Fitting a minibinder to a cyclophilin-like fold protein

A surface that mixes aromatic rings with acidic side chains poses an awkward problem: a binder has to cover the greasy parts without stranding nearby charges away from water. This site on a cyclophilin-like fold protein from Actinomycetes had both, along with an arginine-rich stretch near the start of the chain. All structures here were computed, and every verdict on binding was a prediction drawn from them, with nothing measured.

The target sequence: MTDTRRRTIAGVSASMLLLASCSSASEDVGGQSPTTSADAPSSTSDASTVVGTVVRFRNDRQTVDVVMDNNTAATADLVAMLPLTLTIDDFASSEKVAYLPRELNHAGTPGSDPDNGDFVYYVPWGNLVFYYDATGIEFSEDTLHLGTFDATAEQLARLEGGIVTAEVAT

The starting binder, 86 residues long: NEVITLEQGPYTAEAEEEDDNGSEMISLKLTGTPAASLSLSEAREIAEEFAREYIEIMGLDPDEVMAKAKSKIRRDGDSLKLWIKV

Modelled complex:
Amino acid sequence: MTDTRRRTIAGVSASMLLLASCSSASEDVGGQSPTTSADAPSSTSDASTVVGTVVRFRNDRQTVDVVMDNNTAATADLVAMLPLTLTIDDFASSEKVAYLPRELNHAGTPGSDPDNGDFVYYVPWGNLVFYYDATGIEFSEDTLHLGTFDATAEQLARLEGGIVTAEVAT
Amino acid sequence: NEVITLEQGPYTAEAEEEDDNGSEMISLKLTGTPAASLSLSEAREIAEEFAREYIEIMGLDPDEVMAKAKSKIRRDGDSLKLWIKV
């Protein structure tokens, strides 16, 4: 019996059974803390908000407006970089991507599970994403939600093939 | 681009080099009926083992390359695709 094992690698035996549950050590119980959670319902500072800012991506064939919908470090830094010139290309027949000239400051920005119409920053590769088919992906700490847009894959495709400007729209 | 087909256990992967905006990338497509039942987390682990094998075939050290690799994974129908920027 000849063993023609061509390079079979038996499965990875990395069994890490970590309890993904977290509980950072919080002692529970009881102690119902009354309501001192300080409530400071949040001092939201309007002076630094970028929520509602419209970022317009356009070339000579198409305009796509993105509405920023949160006030995280990543959205603020993106707006602070504008205006930009970019190229937009398709990736994986599911998203359009544009690489930024530098990494965004994204401290404290949470991850997301994108949906169609979401505009995202992908940290590991340093690019913006317009999702038009998000069915094949899941939550990731690396996909930072920035805002939303209303455009079809065909409209997004008209931004490919040349220079696109990105700027705050009034 | 030359596509290389690799087999590990019940899984088959097609591996190749791709170019993304001037950056060199390895792409792997994990196919076959067993792949369709994997979660993305499971698929990433399996595809990274294929990536190590491909890197060895390229004559490079898989531990060094994979320590710096940044990957993106996505389900595509019954297959799973992983891209690794090197």
């Amino acid at each position: 019996m000849t063993d023609t094992r061509r390079r079979t690698i038996a499965g990875v035996s990395a069994s890490m059974l970590l309890l993904a549950s977290c509980s950072s050590a919080s002692e529970d119980v009881g102690g119902q803390s009354p309501t001192t959670s300080a409530d400071a319902p949040s001092s939201t500072s309007d002076a630094s908000t970028v929520v509602g800012t419209v970022v317009r991506f356009r070339n000579d064939r198409q305009t796509v407006d993105v509405v920023m919908d949160n006030n995280t470090a990543a959205t603020a830094d993106l707006v602070a970089m504008l205006p930009l010139t970019l190229t937009i290309d398709d990736f994986a027949s599911s998203e359009k991507v544009a690489y930024l000239p530098r990494e965004l400051n994204h401290a404290g920005t949470p991850g997301s599970d994108p949906d169609n119409g979401d505009f995202v920053y992908y940290v590991p590769w340093g690019n913006l994403v317009f999702y038009y088919d998000a069915t094949g992906i899941e939550f990731s700490e690396d996909t930072l939600h920035l805002g939303t847009f209303d455009a079809t894959a065909e409209q997004l495709a008209r931004l490919e093939g040349g220079i696109v400007t990105a700027e705050v729209a009034t | 681009n030359e596509v290389i087909t690799l087999e590990q256990g019940p899984y088959t992967a097609e591996a190749e080099e791709e170019d993304d905006n001037g950056s060199e990338m390895i792409s792997l497509k994990l196919t076959g009926t067993p792949a369709a039942s994997l979660s993305l987390s499971e698929a990433r682990e399996i595809a990274e083992e294929f990536a190590r094998e491909y890197i060895e075939i390229m004559g490079l050290d898989p531990d060094e390359v994979m320590a710096k690799a940044k990957s993106k994974i996505r389900r595509d129908g019954d297959s799973l695709k992983l891209w690794i920027k090197v």

In the starting model, binder Met25, Lys72 and Trp83 gathered around the target's Phe91 and Trp125, while binder Leu40, Arg74 and Arg75 met the target loop from Gly136 to Glu138. A script chose mutations in the binder, and each mutant was built from and compared with the best so far, the working design.

Asn21Trp/Glu49Gln/Lys70Glu gave a predicted loss and was dropped. Binder Lys70 had rested against target Pro124, with a backbone hydrogen bond to target Trp125, whereas the other two positions had made little or no contact. The mutant could not be placed reliably, leaving the cause open.

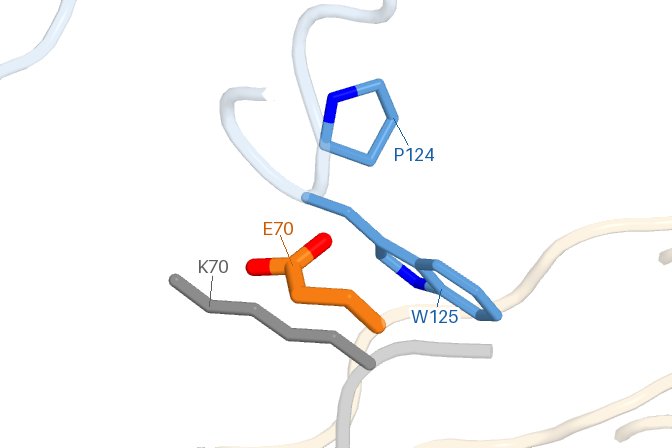
Lys70Glu beside target Pro124 and Trp125, with the old side chain gray, the new one orange and target residues blue. Only one of the repeated predictions is pictured each time, with dashes for its possible hydrogen bonds; some don't hold up in repeat predictions, and the text doesn't count them.

Gln8Arg/Asp20Phe/Met25Leu brought a predicted gain and became the working design. Binder Asp20 had hydrogen-bonded to target Tyr99; in a shifted pose, Phe20 lay against target Asp89, Asp90, Phe91 and Val97. A neutral ring plausibly suited this greasy, acidic patch better than a carboxylate, though that mutation was not tested alone. Binder Leu25 kept target Trp125 but gave up Phe91, and Arg8 had no lasting partner.

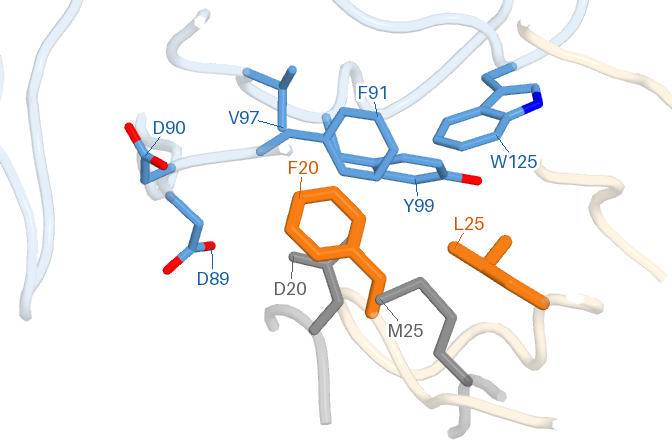
Asp20Phe and Met25Leu with target Asp89, Asp90, Phe91, Val97, Tyr99 and Trp125.

Thr5Val/Asn21Pro/Arg52Tyr produced a large predicted gain, and all three mutations were carried forward. Binder Val5 kept the backbone hydrogen bonds to target Arg7 and Ile9, Pro21 settled against target Asp89, which asparagine had only grazed, and Tyr52 stayed off the interface. The pose moved, and binder Ser23 gained a hydrogen bond to target Tyr99. Proline may have stiffened its loop in a useful shape, but the credit could not be divided.

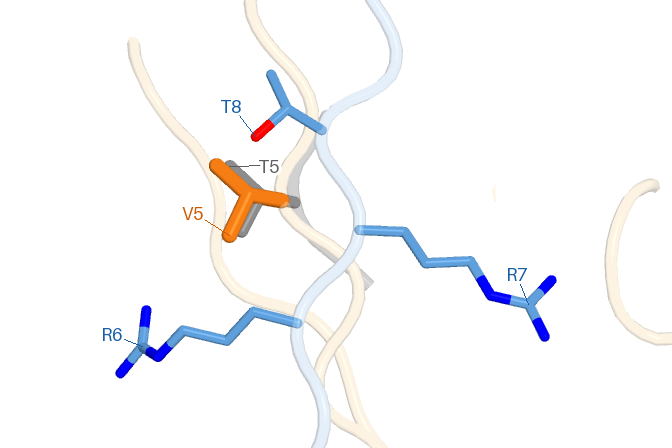
Thr5Val alongside target Arg6, Arg7 and Thr8.

Asn1Asp/Ala15Val/Glu53Asp led to a large predicted loss and was discarded. None of these positions did more than brush the target, before or after. The binder shifted, however, separating its Leu40 from target Ile137 and breaking the salt bridge between its Lys70 and target Asp142, so the harm may have been indirect.

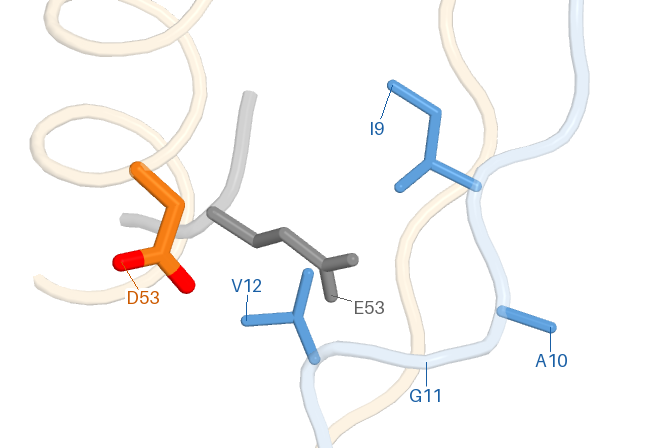
Glu53Asp near target Ile9, Ala10, Gly11 and Val12.

Ser39Thr/Glu48Lys/Glu53Asp was also rejected with a large predicted loss. Binder positions 39 and 48 had no steady partners in either form, and the shorter Asp53 lost glutamate's faint contact with target Ile9 and Gly11. The pose changed, and the same contacts of binder Leu40 and Lys70 disappeared.

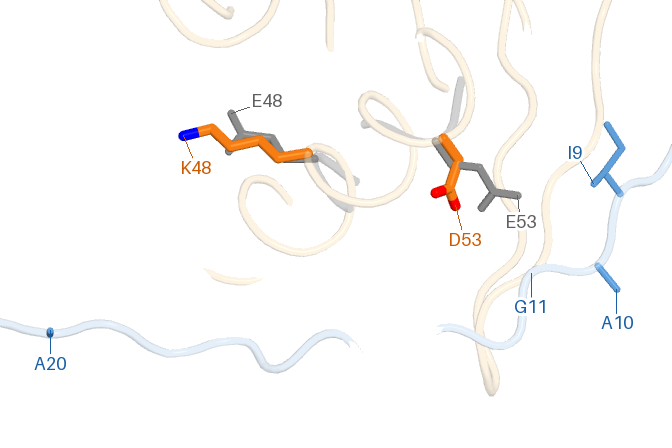
Glu53Asp and Glu48Lys with target Ile9, Ala10, Gly11 and Ala20.

For Tyr11Phe/Ser41Asp/Glu53Asp, a predicted loss left the working design unchanged. Binder Asp53 now leaned on target Val12, and binder Val3 and Val5 added packing, but the bridge to target Asp142 broke again. Binder positions 11 and 41 remained unengaged. As the common thread in these losses, Glu53Asp was a suspect, though it was never isolated.

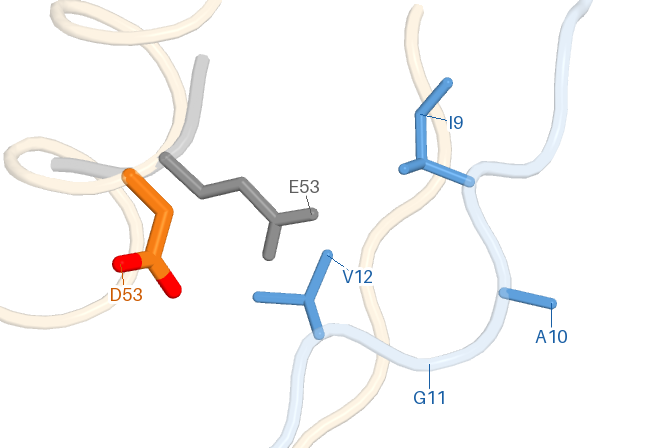
Glu53Asp with the target stretch from Ile9 to Val12.

Leu40Met/Ser41Val/Ala69Arg came out as a predicted loss and was set aside. Binder Leu40 had touched both target Ile137 and Glu138, whereas methionine kept only Glu138. Binder Arg69 gained contact with target Trp125, and Val41 found none. Branched leucine may have fitted the target's isoleucine better than a flexible, unbranched chain.

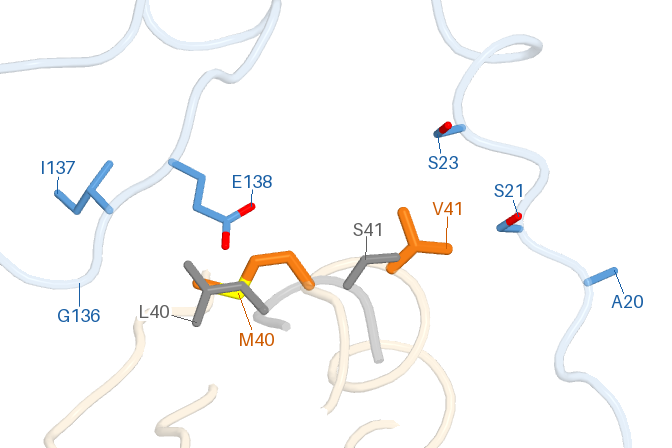
Leu40Met and Ser41Val with target residues including Gly136, Ile137 and Glu138.

With Glu7Lys/Leu40Asp/Glu53Arg, the predicted loss was large, and nothing was kept. Binder Glu7 had made backbone hydrogen bonds to target Ile9 and Gly11. In the altered pose, Lys7 merely skimmed the target's first residues, and binder Arg53 met target Met1. Binder Asp40 also put a negative charge beside target Glu138, so both lost strand pairing and repulsion were plausible causes.

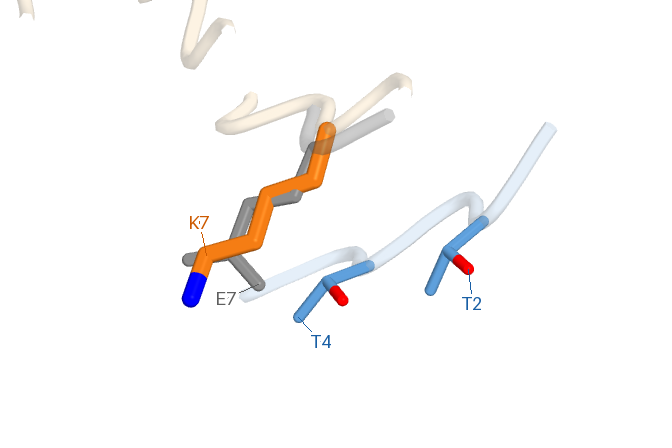
Glu7Lys near target Thr2 and Thr4, with the old binder overlaid on the new pose.

Leu25Phe/Leu40Met/Arg75His suffered a large predicted loss and was dropped. Binder Phe25 added contact with target Phe91, and His75 added a hydrogen bond to target Glu138. Against that, binder Met40 again missed target Ile137, and binder Lys72 came off target Phe91. The new ring may have crowded the lysine, but the contacts did not clearly explain so large a loss.

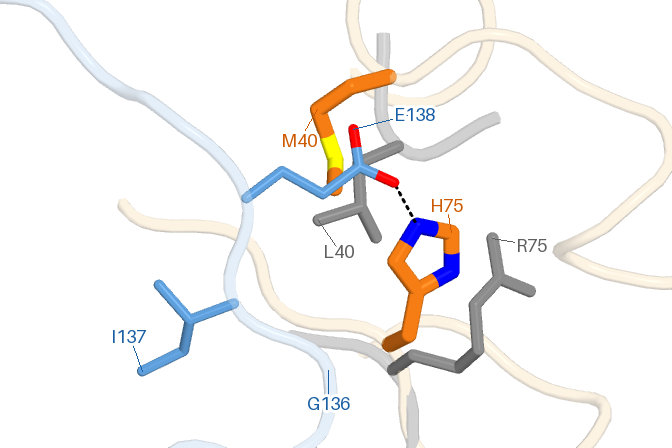
Arg75His and Leu40Met beside target Gly136, Ile137 and Glu138.

Glu14Leu/Asp63Phe/Arg75Lys was ruled out by a large predicted loss. Binder Lys75 preserved arginine's contacts with target Gly136, and position 63 stayed clear of the target. Leucine, however, could not replace the salt bridge from binder Glu14 to target Arg6, and the pose shifted. That missing charge pair seemed the likeliest contributor.

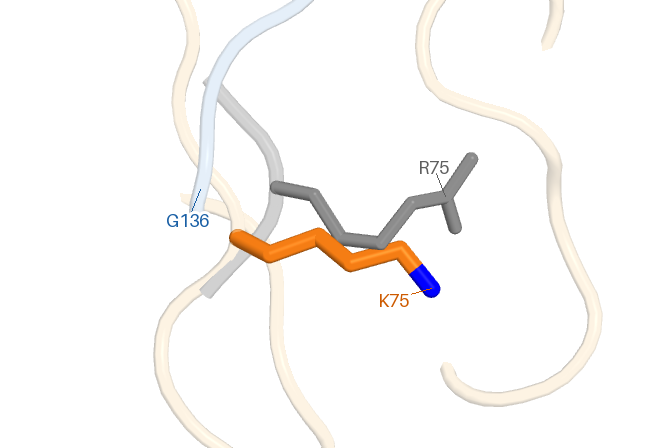
Arg75Lys next to target Gly136.

Val3Trp/Glu49Trp/Trp83Tyr returned a large predicted loss and went no further. Binder Val3 had paired its backbone with target Arg5 and Arg7, while binder Trp83 had covered target Phe91, Ala92 and Trp125. Extra bulk on the strand or a smaller ring on the aromatic patch could have hurt, but no dependable model of the complex emerged to settle it.

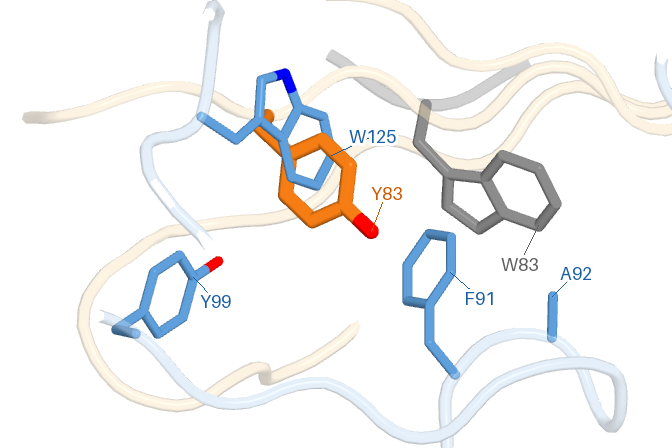
Trp83Tyr with target Phe91, Ala92, Tyr99 and Trp125, the mutant overlaid on the earlier design's pose.

Ile4Thr/Glu7Arg/Pro21Asp registered a large predicted loss and was not adopted. Binder Thr4 gained packing against target Ile9, but Arg7 lost the backbone bonds to target Ile9 and Gly11. Where proline had rested on target Asp89, binder Asp21 now presented a like charge, probably an unwelcome one, and binder Ser23 lost its bond to target Tyr99.

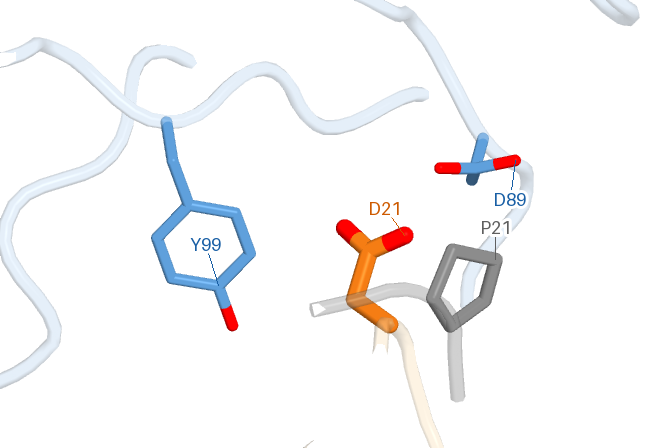
Pro21Asp beside target Asp89 and Tyr99.

Leu25Trp/Lys70Tyr/Ser71Ala meant a large predicted loss, so the working design stood. Binder Tyr70 replaced the salt bridge to target Asp142 with a hydrogen bond, and Ala71, like serine, hardly reached target Tyr122. Binder Trp25 spread onto target Phe91, while binder Phe20 left target Asp89 and Asp90 and binder Ser23 left target Tyr99. As with phenylalanine, a ring at position 25 may have displaced its neighbors.

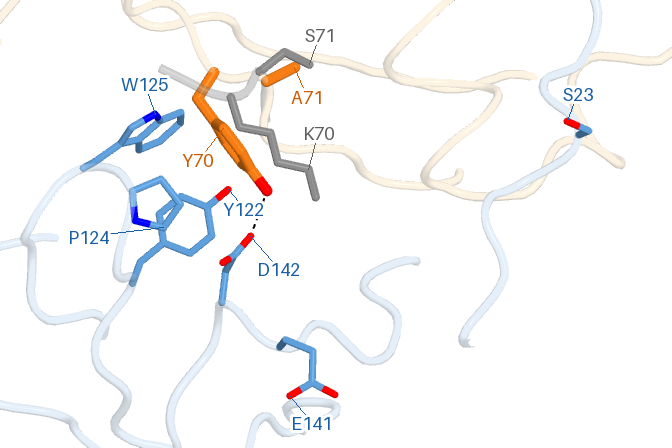
Lys70Tyr and Ser71Ala with target residues including Tyr122, Pro124, Trp125 and Asp142.

Val5Pro/Glu49Val/Ala69Asp was discarded after a large predicted loss. The pose moved, and binder position 5 lost its backbone bonds to target Arg7 and Ile9; the other two positions had little contact to lose. Proline lacks the amide hydrogen used in strand pairing, which offered a likely explanation.

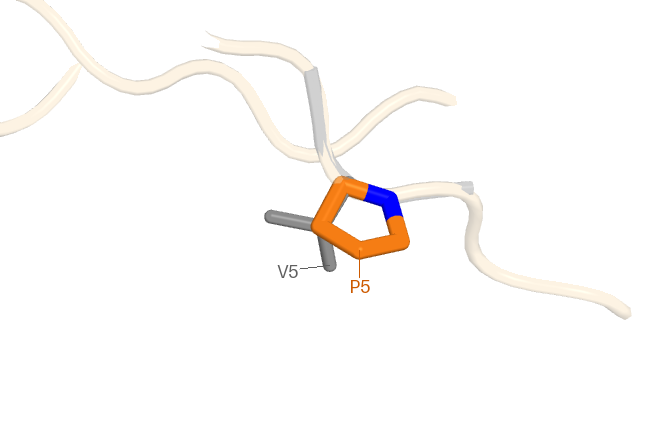
Val5Pro, with the old binder superimposed on the new pose.

Phe20Asp/Tyr52Glu/Met58Gln incurred a large predicted loss and was rejected. Back as aspartate, binder position 20 lost all its packing, while positions 52 and 58 offered little or no contact. In the shifted pose, binder Pro21, Ser23 and Leu40 also lost partners. This supported, without proving, the earlier case for a ring at position 20.

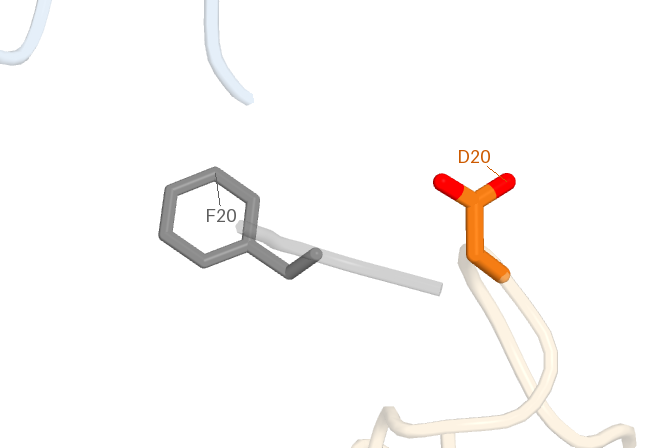
Phe20Asp, with the old binder overlaid on the new pose.

Glu7Gln/Glu14Tyr/Leu25Ala showed a large predicted loss and was not kept. Each mutated position lost something: Gln7 the backbone bonds to target Ile9 and Gly11, Tyr14 the salt bridge to target Arg6, and Ala25 the packing on target Trp125. Binder Phe20 slid toward that tryptophan, perhaps into space that leucine had filled.

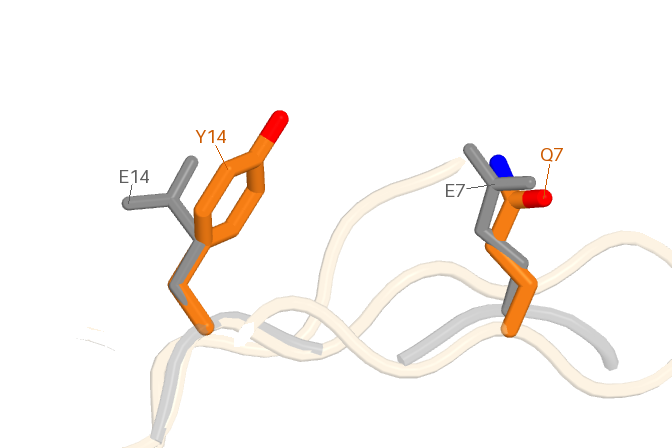
Glu7Gln and Glu14Tyr, with the old binder superimposed on the new pose.

The best design overall carried Thr5Val/Gln8Arg/Asp20Phe/Asn21Pro/Met25Leu/Arg52Tyr, with a confidently modeled interface and a large predicted gain over the start.

Its sequence: NEVIVLERGPYTAEAEEEDFPGSELISLKLTGTPAASLSLSEAREIAEEFAYEYIEIMGLDPDEVMAKAKSKIRRDGDSLKLWIKV

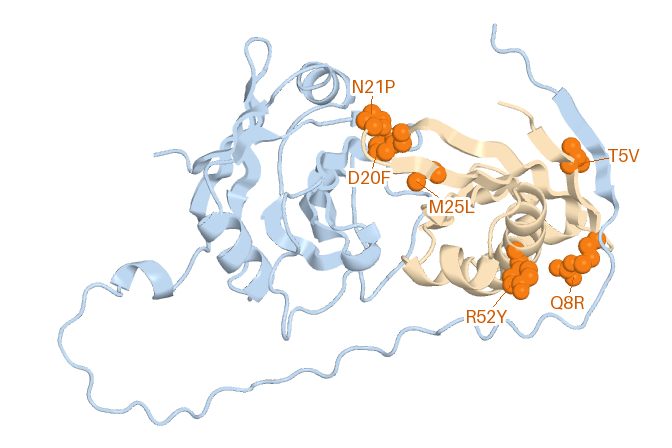
The whole final complex, with the target pale blue, the binder pale orange and side chains that differ from the start as orange spheres.

Because mutations always came in groups, the preference at any one position remained an inference. The predictions favored a binder strand that paired through Val3, Val5 and Glu7 with the target's backbone from Arg5 to Gly11, supported by acidic binder residues at 2 and 14 facing the target's arginines. Around target Phe91, Tyr99 and Trp125, they favored a binder with aromatic Phe20 and Trp83, medium-sized Leu25, uncharged Pro21 and hydrogen-bonding Ser23. Basic binder residues Lys70, Lys72 and Arg74 answered target Asp142 and Glu95, while binder Leu40 and the backbone of Arg75 held the loop around target Ile137.

The predictions argued against acids at binder positions 20, 21 and 40, proline within the pairing strand, and either a ring or a tiny side chain at 25. They also disfavored mutants that replaced binder Glu7, shortened Glu53, or gave up the salt bridges made by Glu14 and Lys70.